Side chain replacements in a minibinder against a GFA family protein

The target was a GFA family protein from Phenylobacterium, possibly a single domain of it, with this sequence: MLYRGGCKCGAVAFEVEGEIGEVIDCNCSVCKPKGYLHWFVPEAQVRMIRRPAELGEFTFNKHALRHRFCTTCGVSPFVEGPGTVAVNARCLEGVDPGALTVKPFDGASL

The first baseline was a 65-residue minibinder: RYDRLIEEIFEKGNPVLIDLAERLRNERDPDRQEEILIEMLKEMVKDPKFQPPPEGIHMVMMFLQ

The two are predicted to dock like this:
């Protein structure tokens, strides 16, 4: 199934091909305040429709993951990892978070 | 550090992931551990026959942060 997603203001827009199975709700210090519902997909399944030249980037520790955010409206639509994207399912058009199968993950304990 | 991840991989039976998990368990160098974790992540997302469990993928990503 093809999903469209992006930020609030439209500066970031993308498509994701696949099936949303279970999404991860992690309680760690970065995931919790950003409100992620992680849908993990191979990066080849994500197609950027609109990517601003100054797309936000937050990294720490090993700098292997890039938490992307819109610098205009602040929305965090996905995390870029090696060969993998964690799509924030809250940013997908036509997807009700209450209808998703959400798996809590205790990342704060790691 | 990686005991939960390794246990889950052994349960799923993917032989490439099992080999990587054994290499990870025996590796002491943090830079080499990161390389193995990256290989694990790429294998987890590319193998459609296992329908990779999102907890395992997220755990590897947490270790890569």
């Amino acid at each position: 199934m093809l999903y469209r997603g992006g930020c609030k203001c439209g500066a970031v827009a993308f498509e994701v091909e696949g099936e949303i199975g279970e999404v991860i709700d992690c309680n760690c210090s970065v995931c919790k305040p950003k409100g992620y519902l992680h849908w993990f997909v191979p990066e080849a399944q994500v197609r950027m429709i609109r990517r601003p030249a100054e797309l936000g980037e937050f990294t720490f520790n090993k700098h292997a993951l890039r938490h992307r955010f819109c610098t205009t409206c602040g929305v965090s639509p996905f995390v870029e990892g090696p060969g993998t994207v964690a799509v924030n399912a809250r940013c997908l058009e036509g997807v009700d978070p209450g209808a998703l199968t959400v798996k809590p993950f205790d990342g704060a304990s790691l | 550090r990686y005991d939960r991840l390794i246990e889950e991989i052994f349960e799923k039976g993917n032989p490439v992931l099992i080999d990587l998990a054994e290499r990870l368990r025996n590796e002491r160098d943090p830079d080499r551990q990161e390389e193995i974790l990256i290989e694990m992540l790429k294998e987890m997302v590319k193998d459609p026959k296992f329908q990779p469990p999102p907890e395992g993928i997220h755990m590897v990503m947490m270790f890569l942060q």

The site on the target included a hydrophobic strand surface (Ile24, Cys26, Phe40 and Phe105), the charged Glu22 and Lys103, a patch around Pro42, Pro82 and Thr84, and the stretch from Phe60 to His67. All structures and outcomes here were predicted computationally, with no experimental check. Each mutant was made from, and compared with, the baseline, meaning the best design up to that point.

The first mutant was V45S+L64H. Binder Val45 had rested against target Pro42 and Thr84, and binder Leu64 against target Pro82. The pair made for a much worse predicted binder, with no reliable placement on the target. Making two hydrophobic contacts polar probably did the damage, though their shares could not be separated.

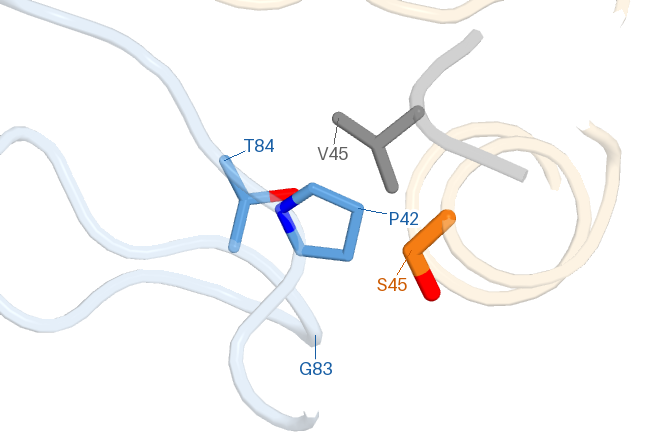
V45S near target Pro42, Gly83 and Thr84, with the old side chain gray, the new one orange and target residues blue. Each close-up shows one of several predicted models, with close polar atoms joined by dashes; the discussion ignores those that don't recur across predictions.

K49I replaced a binder lysine that had no consistent target contact. Predicted affinity came out about even with the baseline. Isoleucine found no partner either, which likely explained the indifference, and it was not kept.

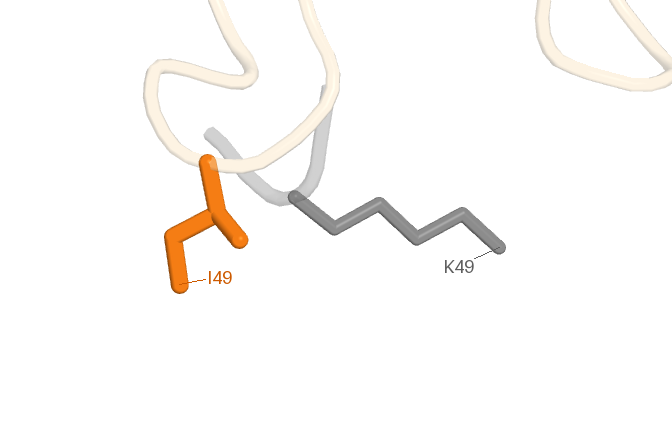
K49I, with no target residue near enough to draw.

M61R changed a binder methionine lying against target Phe40, Leu65 and Ala86. The computed effect on binding was strongly negative, and no dependable pose emerged. This nonpolar pocket presumably offered nothing to repay the cost of burying a charge.

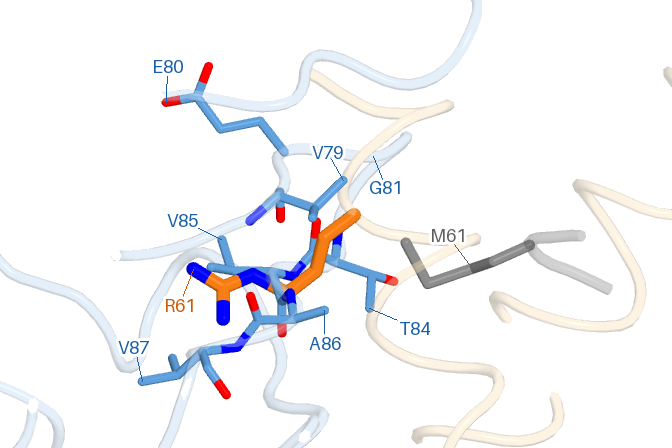
M61R overlaid on the baseline pose, near target Val79, Thr84 and Ala86.

F63V shrank a binder residue that only grazed target Lys62. It made for a worse predicted binder. Val63 formed a backbone hydrogen bond to that lysine, and binder Met59 reached target Leu110, so the contacts did not explain the decline.

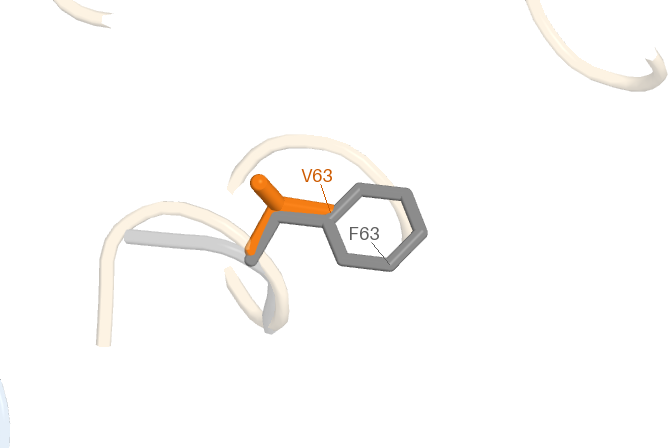
F63V, with no target residue within drawing range.

Q65L altered the binder's last residue, which lay against target Phe60 and Leu65 and hydrogen bonded to target His67 and, backbone to backbone, Lys62. Predicted affinity fell far behind the baseline, and the binding mode became uncertain. Leucine's side chain cannot hydrogen bond, so the glutamine amide may have helped anchor this end.

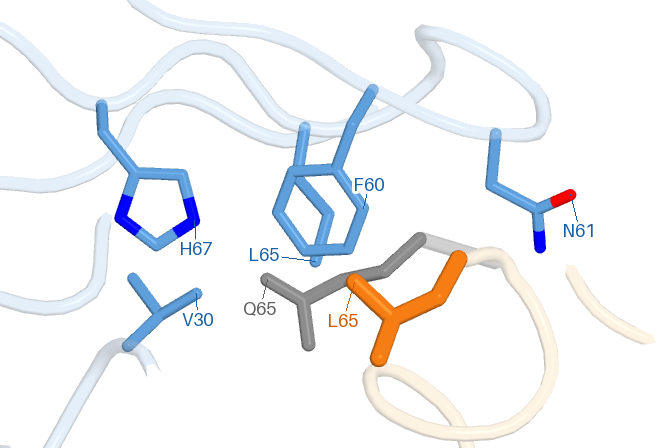
Q65L among target Phe60, Leu65 and His67.

E55Y replaced a binder glutamate that formed a salt bridge with target Lys103, touched target Ile24 and Phe105, and sat near the like charge of target Glu22. The modelled effect on binding was negative. Tyrosine leaned on target Lys103 and Phe105 and hydrogen bonded to the backbone of target Pro104. The salt bridge was gone, but so was the repulsion, leaving the cause unclear.

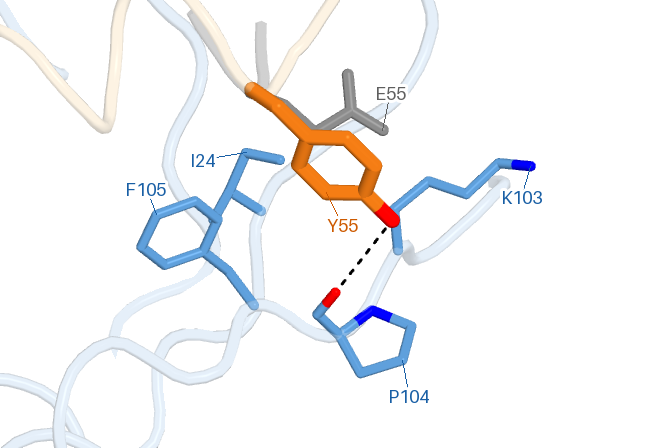
E55Y beside target Ile24, Lys103, Pro104 and Phe105.

In I38K+H58M, binder Ile38 had touched target Pro82, and binder His58 had covered target Ile24, Cys26, Phe40 and Phe105. The pair made for a better predicted binder and became the baseline. Both new residues kept those contacts and Met58 added target His38, while binder Met62 lost target Cys26. Flexible, nonpolar methionine may have suited this surface better than histidine, but neither replacement was tested alone.

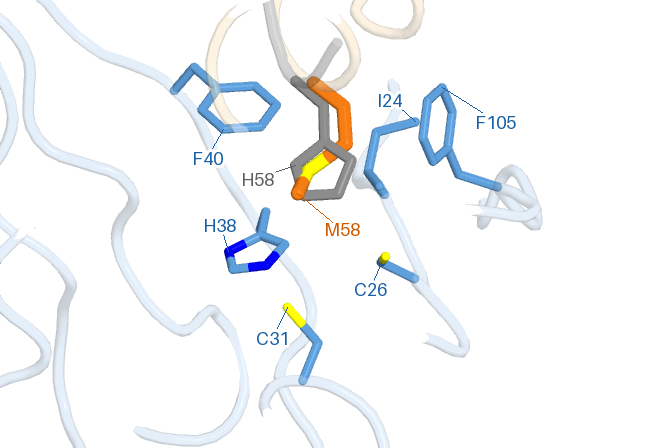
H58M with target Ile24, Cys26, His38, Phe40 and Phe105.

P52A removed a binder proline that lay against target Glu22 in this baseline. Predicted affinity came out ahead, and the replacement was carried forward. Alanine had no steady partner and binder Leu41 lost touch with target Pro82, so contacts did not account for the gain. A less constrained backbone was one possibility.

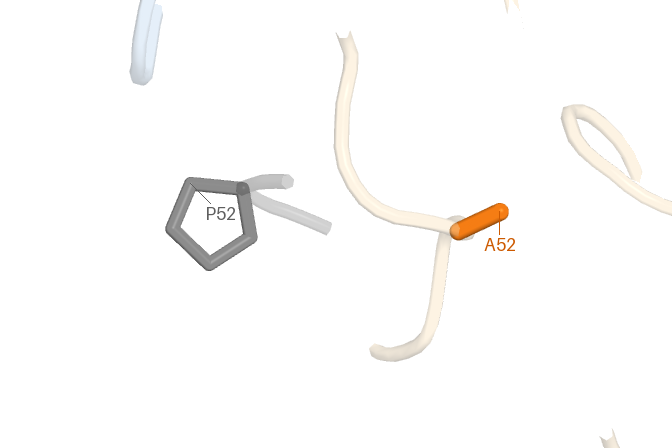
P52A with the earlier binder overlaid on the new pose and no target residue close enough to show.

L64K+Q65M changed both of the binder's last two residues. Leu64 had touched target Ala64, Leu65 and Pro82, while Gln65 still met target Phe60, Lys62, Leu65 and His67. The predicted effect on binding was severely negative, with no trustworthy pose. Putting a charge on a nonpolar patch and removing the amide could each have contributed.

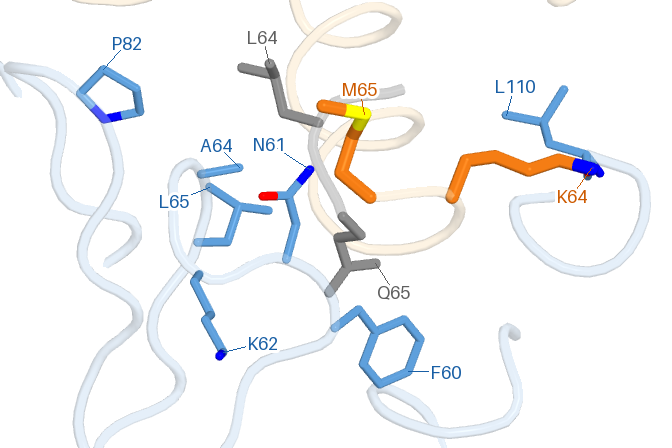
L64K+Q65M near target Phe60, Lys62, Ala64, Leu65 and Pro82.

I57Y+M61N replaced two binder residues resting on target Phe40, with Met61 also touching target Leu65. This made for a far worse predicted binder. The pose shifted, Tyr57 merely brushed target Pro82, and Asn61 kept only target Leu65. Binder Pro54 also lost target Phe40, and binder Val45 lost target Val41 and Thr84. Together with M61R, this suggested that the Phe40 surface needed nonpolar cover.

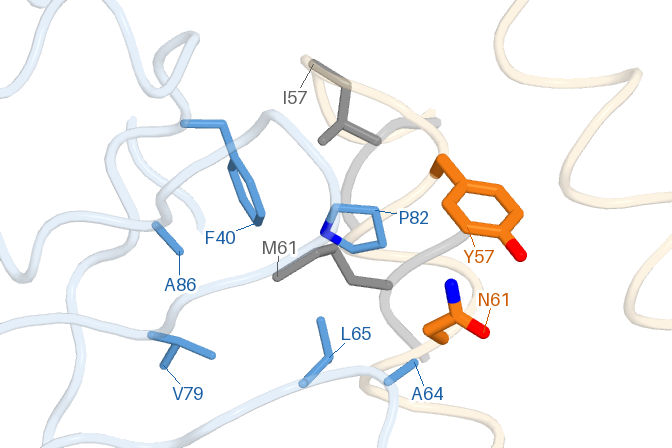
I57Y+M61N with target Phe40, Leu65 and Pro82.

M59F put a ring in place of a binder methionine that touched target Phe105. Computed affinity came out far behind the baseline. Phenylalanine kept that contact and added target Leu110, while binder Val45 lost target Val41. The stiffer ring may have disturbed the fit, though these small changes hardly explained so large a drop.

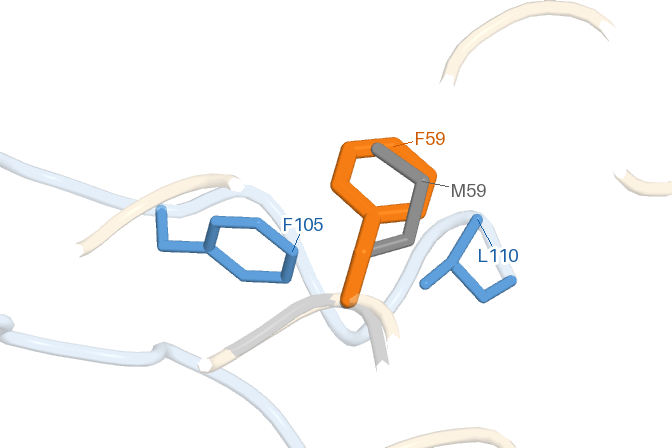
M59F beside target Phe105 and Leu110.

P54V replaced a binder proline seated on target Ile24 and Phe40. The expected effect on binding was strongly negative. Valine touched the same two residues, so the cause may have lain in proline's shape or its backbone restraint near the start of the helix.

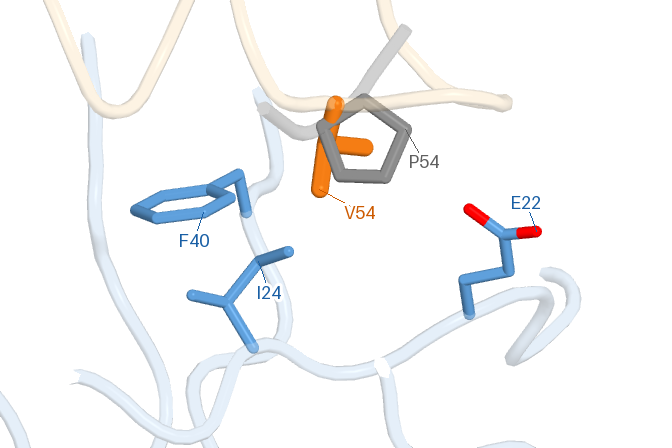
P54V with target Glu22, Ile24 and Phe40.

P53K changed the neighbouring binder proline, a loop residue without a regular target partner. It made for a better predicted binder and joined the baseline. Lys53 only brushed target Glu22, but binder Ala52 gained a backbone-to-backbone hydrogen bond with that glutamate. Binder Leu41 regained target Pro82, while binder Leu64 lost target Leu65. A freer loop and a positive charge near the glutamate may both have helped.

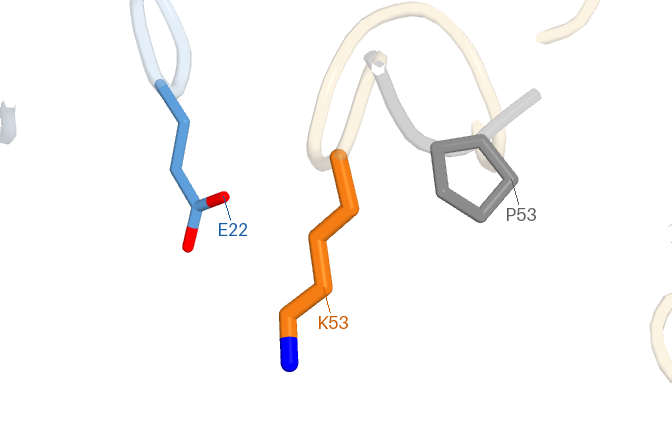
P53K next to target Glu22.

In M58A+M62E, binder Met58 had covered target Ile24, Cys26, His38, Phe40 and Phe105, and binder Met62 had met target Cys28, Phe105, Gly107 and Leu110. Predicted affinity came out roughly even, and the baseline stayed. Ala58 retained target Ile24, Phe40 and Phe105, and Glu62 lost only target Phe105, though the hydrogen bond from binder Ala52 also disappeared. The remaining packing apparently sufficed, unless one replacement offset the other.

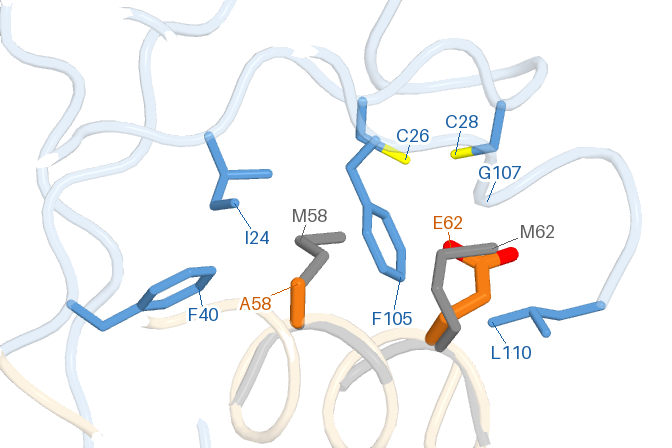
M58A+M62E among target Ile24, Cys28, Phe40, Phe105 and Leu110.

P54A+E55L took away binder Pro54, then touching target Glu22, Ile24 and Phe40, and binder Glu55, paired with target Lys103. The computed effect on binding was sharply negative, and the binder could not be placed with confidence. Given P54V, the missing proline was the likelier cause.

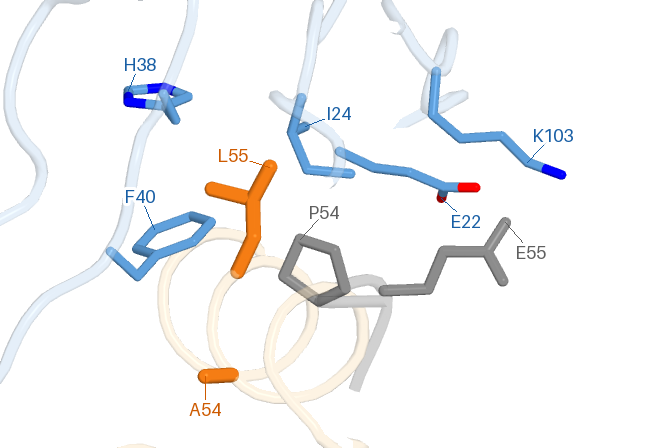
P54A+E55L overlaid on the baseline pose, near target Glu22, Ile24, Phe40 and Lys103.

K46F+Q65W replaced binder Lys46, which skimmed target Pro42, and binder Gln65, with its packing and its hydrogen bonds to target Lys62 and His67. The pair made for a worse predicted binder. Phe46 settled on target Pro42, Trp65 spread over target Val30, Cys31, Phe60, Leu65 and His67, and binder Lys53 formed a salt bridge with target Glu22. Both terminal hydrogen bonds vanished, however, and the extra contacts seemingly could not make up for them.

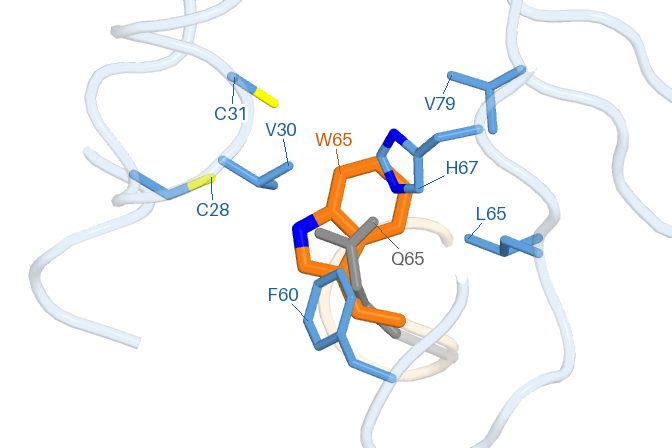
Q65W with target Val30, Cys31, Phe60, Leu65 and His67.

E55N removed the binder charge that paired with target Lys103. Modelled affinity came out about level with the baseline, which was retained. Asn55 lay against target Phe105, binder Lys53 against target Glu22, and binder Leu64 against target Leu65. The salt bridge thus looked dispensable in this background.

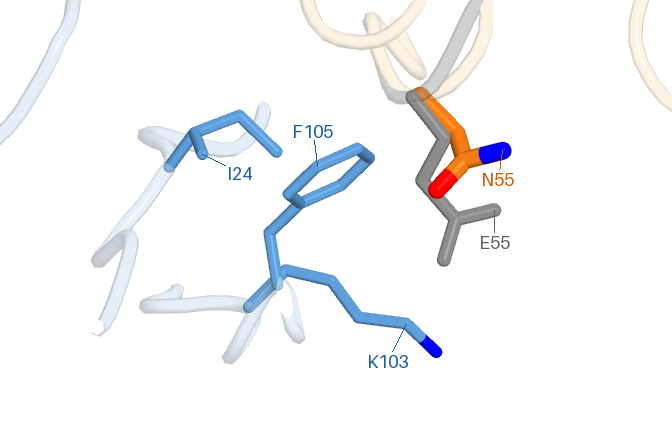
E55N near target Ile24, Lys103 and Phe105.

K42M+E55Y changed binder Lys42, which rested on target Pro82, and again the binder's partner for target Lys103. The predicted effect on binding was essentially neutral, and neither was kept. Met42 touched target Pro82 and Gly83, and Tyr55 touched target Phe105. Since E55Y alone had set back the starting design, either Met42 compensated or the intervening replacements had made the position more forgiving.

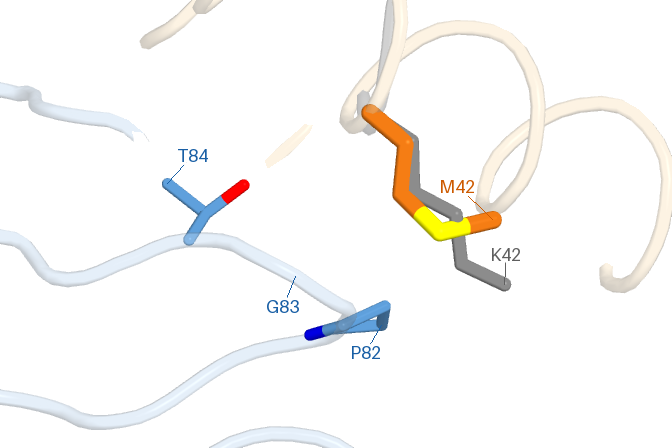
K42M beside target Pro82, Gly83 and Thr84.

K46R+E55R replaced binder Lys46, at the fringe of target Pro42, and reversed the binder charge facing target Lys103. This made for a practically unchanged predicted binder and was not adopted. Arg46 lay on target Pro42 and Arg55 on target Phe105, again suggesting that position 55 could manage without its salt bridge.

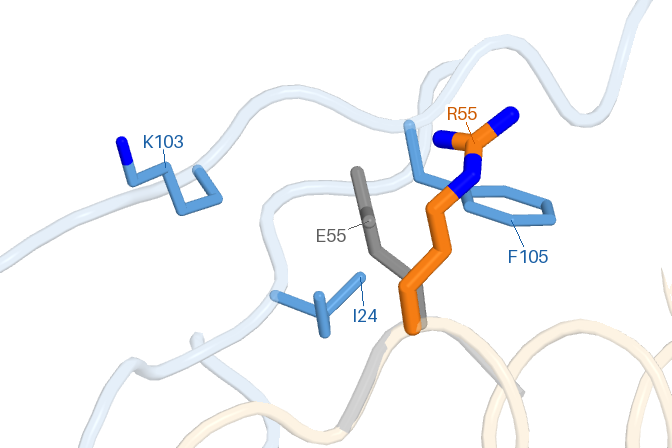
E55R with target Ile24, Lys103 and Phe105.

The best design overall was I38K+P52A+P53K+H58M, predicted to bind far better than the start and with a confidently modelled interface: RYDRLIEEIFEKGNPVLIDLAERLRNERDPDRQEEILKEMLKEMVKDPKFQAKPEGIMMVMMFLQ

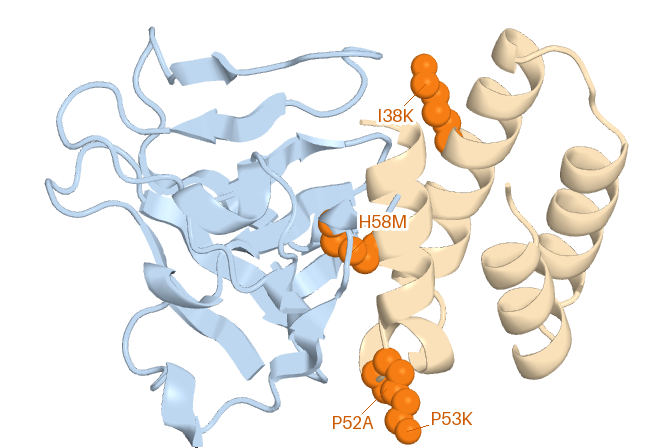
The final complex, with the target pale blue, the binder pale orange and the side chains of I38K+P52A+P53K+H58M as orange spheres.

Taken together, the predictions favored a binder helix presenting nonpolar side chains to target Ile24, Phe40, Leu65 and Phe105. On the binder, the clearest preferences were Pro54, Met59 and Met61, with Ile57 alongside them, although it was never tested alone. Met58 and Met62 made broad contacts but tolerated a joint change to alanine and glutamate. Binder Val45 and Leu64 appeared best left hydrophobic against target Pro42 and Pro82, on evidence from paired replacements only, with binder Lys38, Leu41 and Lys42 also covering Pro82.

At the ends of that helix, the predictions favored binder Gln65, hydrogen bonded to target Lys62 and His67, and alanine and lysine over proline at binder positions 52 and 53, beside target Glu22. Binder position 55 accepted several side chains in the later background. The things to avoid in the binder were losing Pro54, polar or charged residues at 61 and probably 64, phenylalanine at 59, valine at 63, and trading the terminal glutamine for hydrophobic bulk.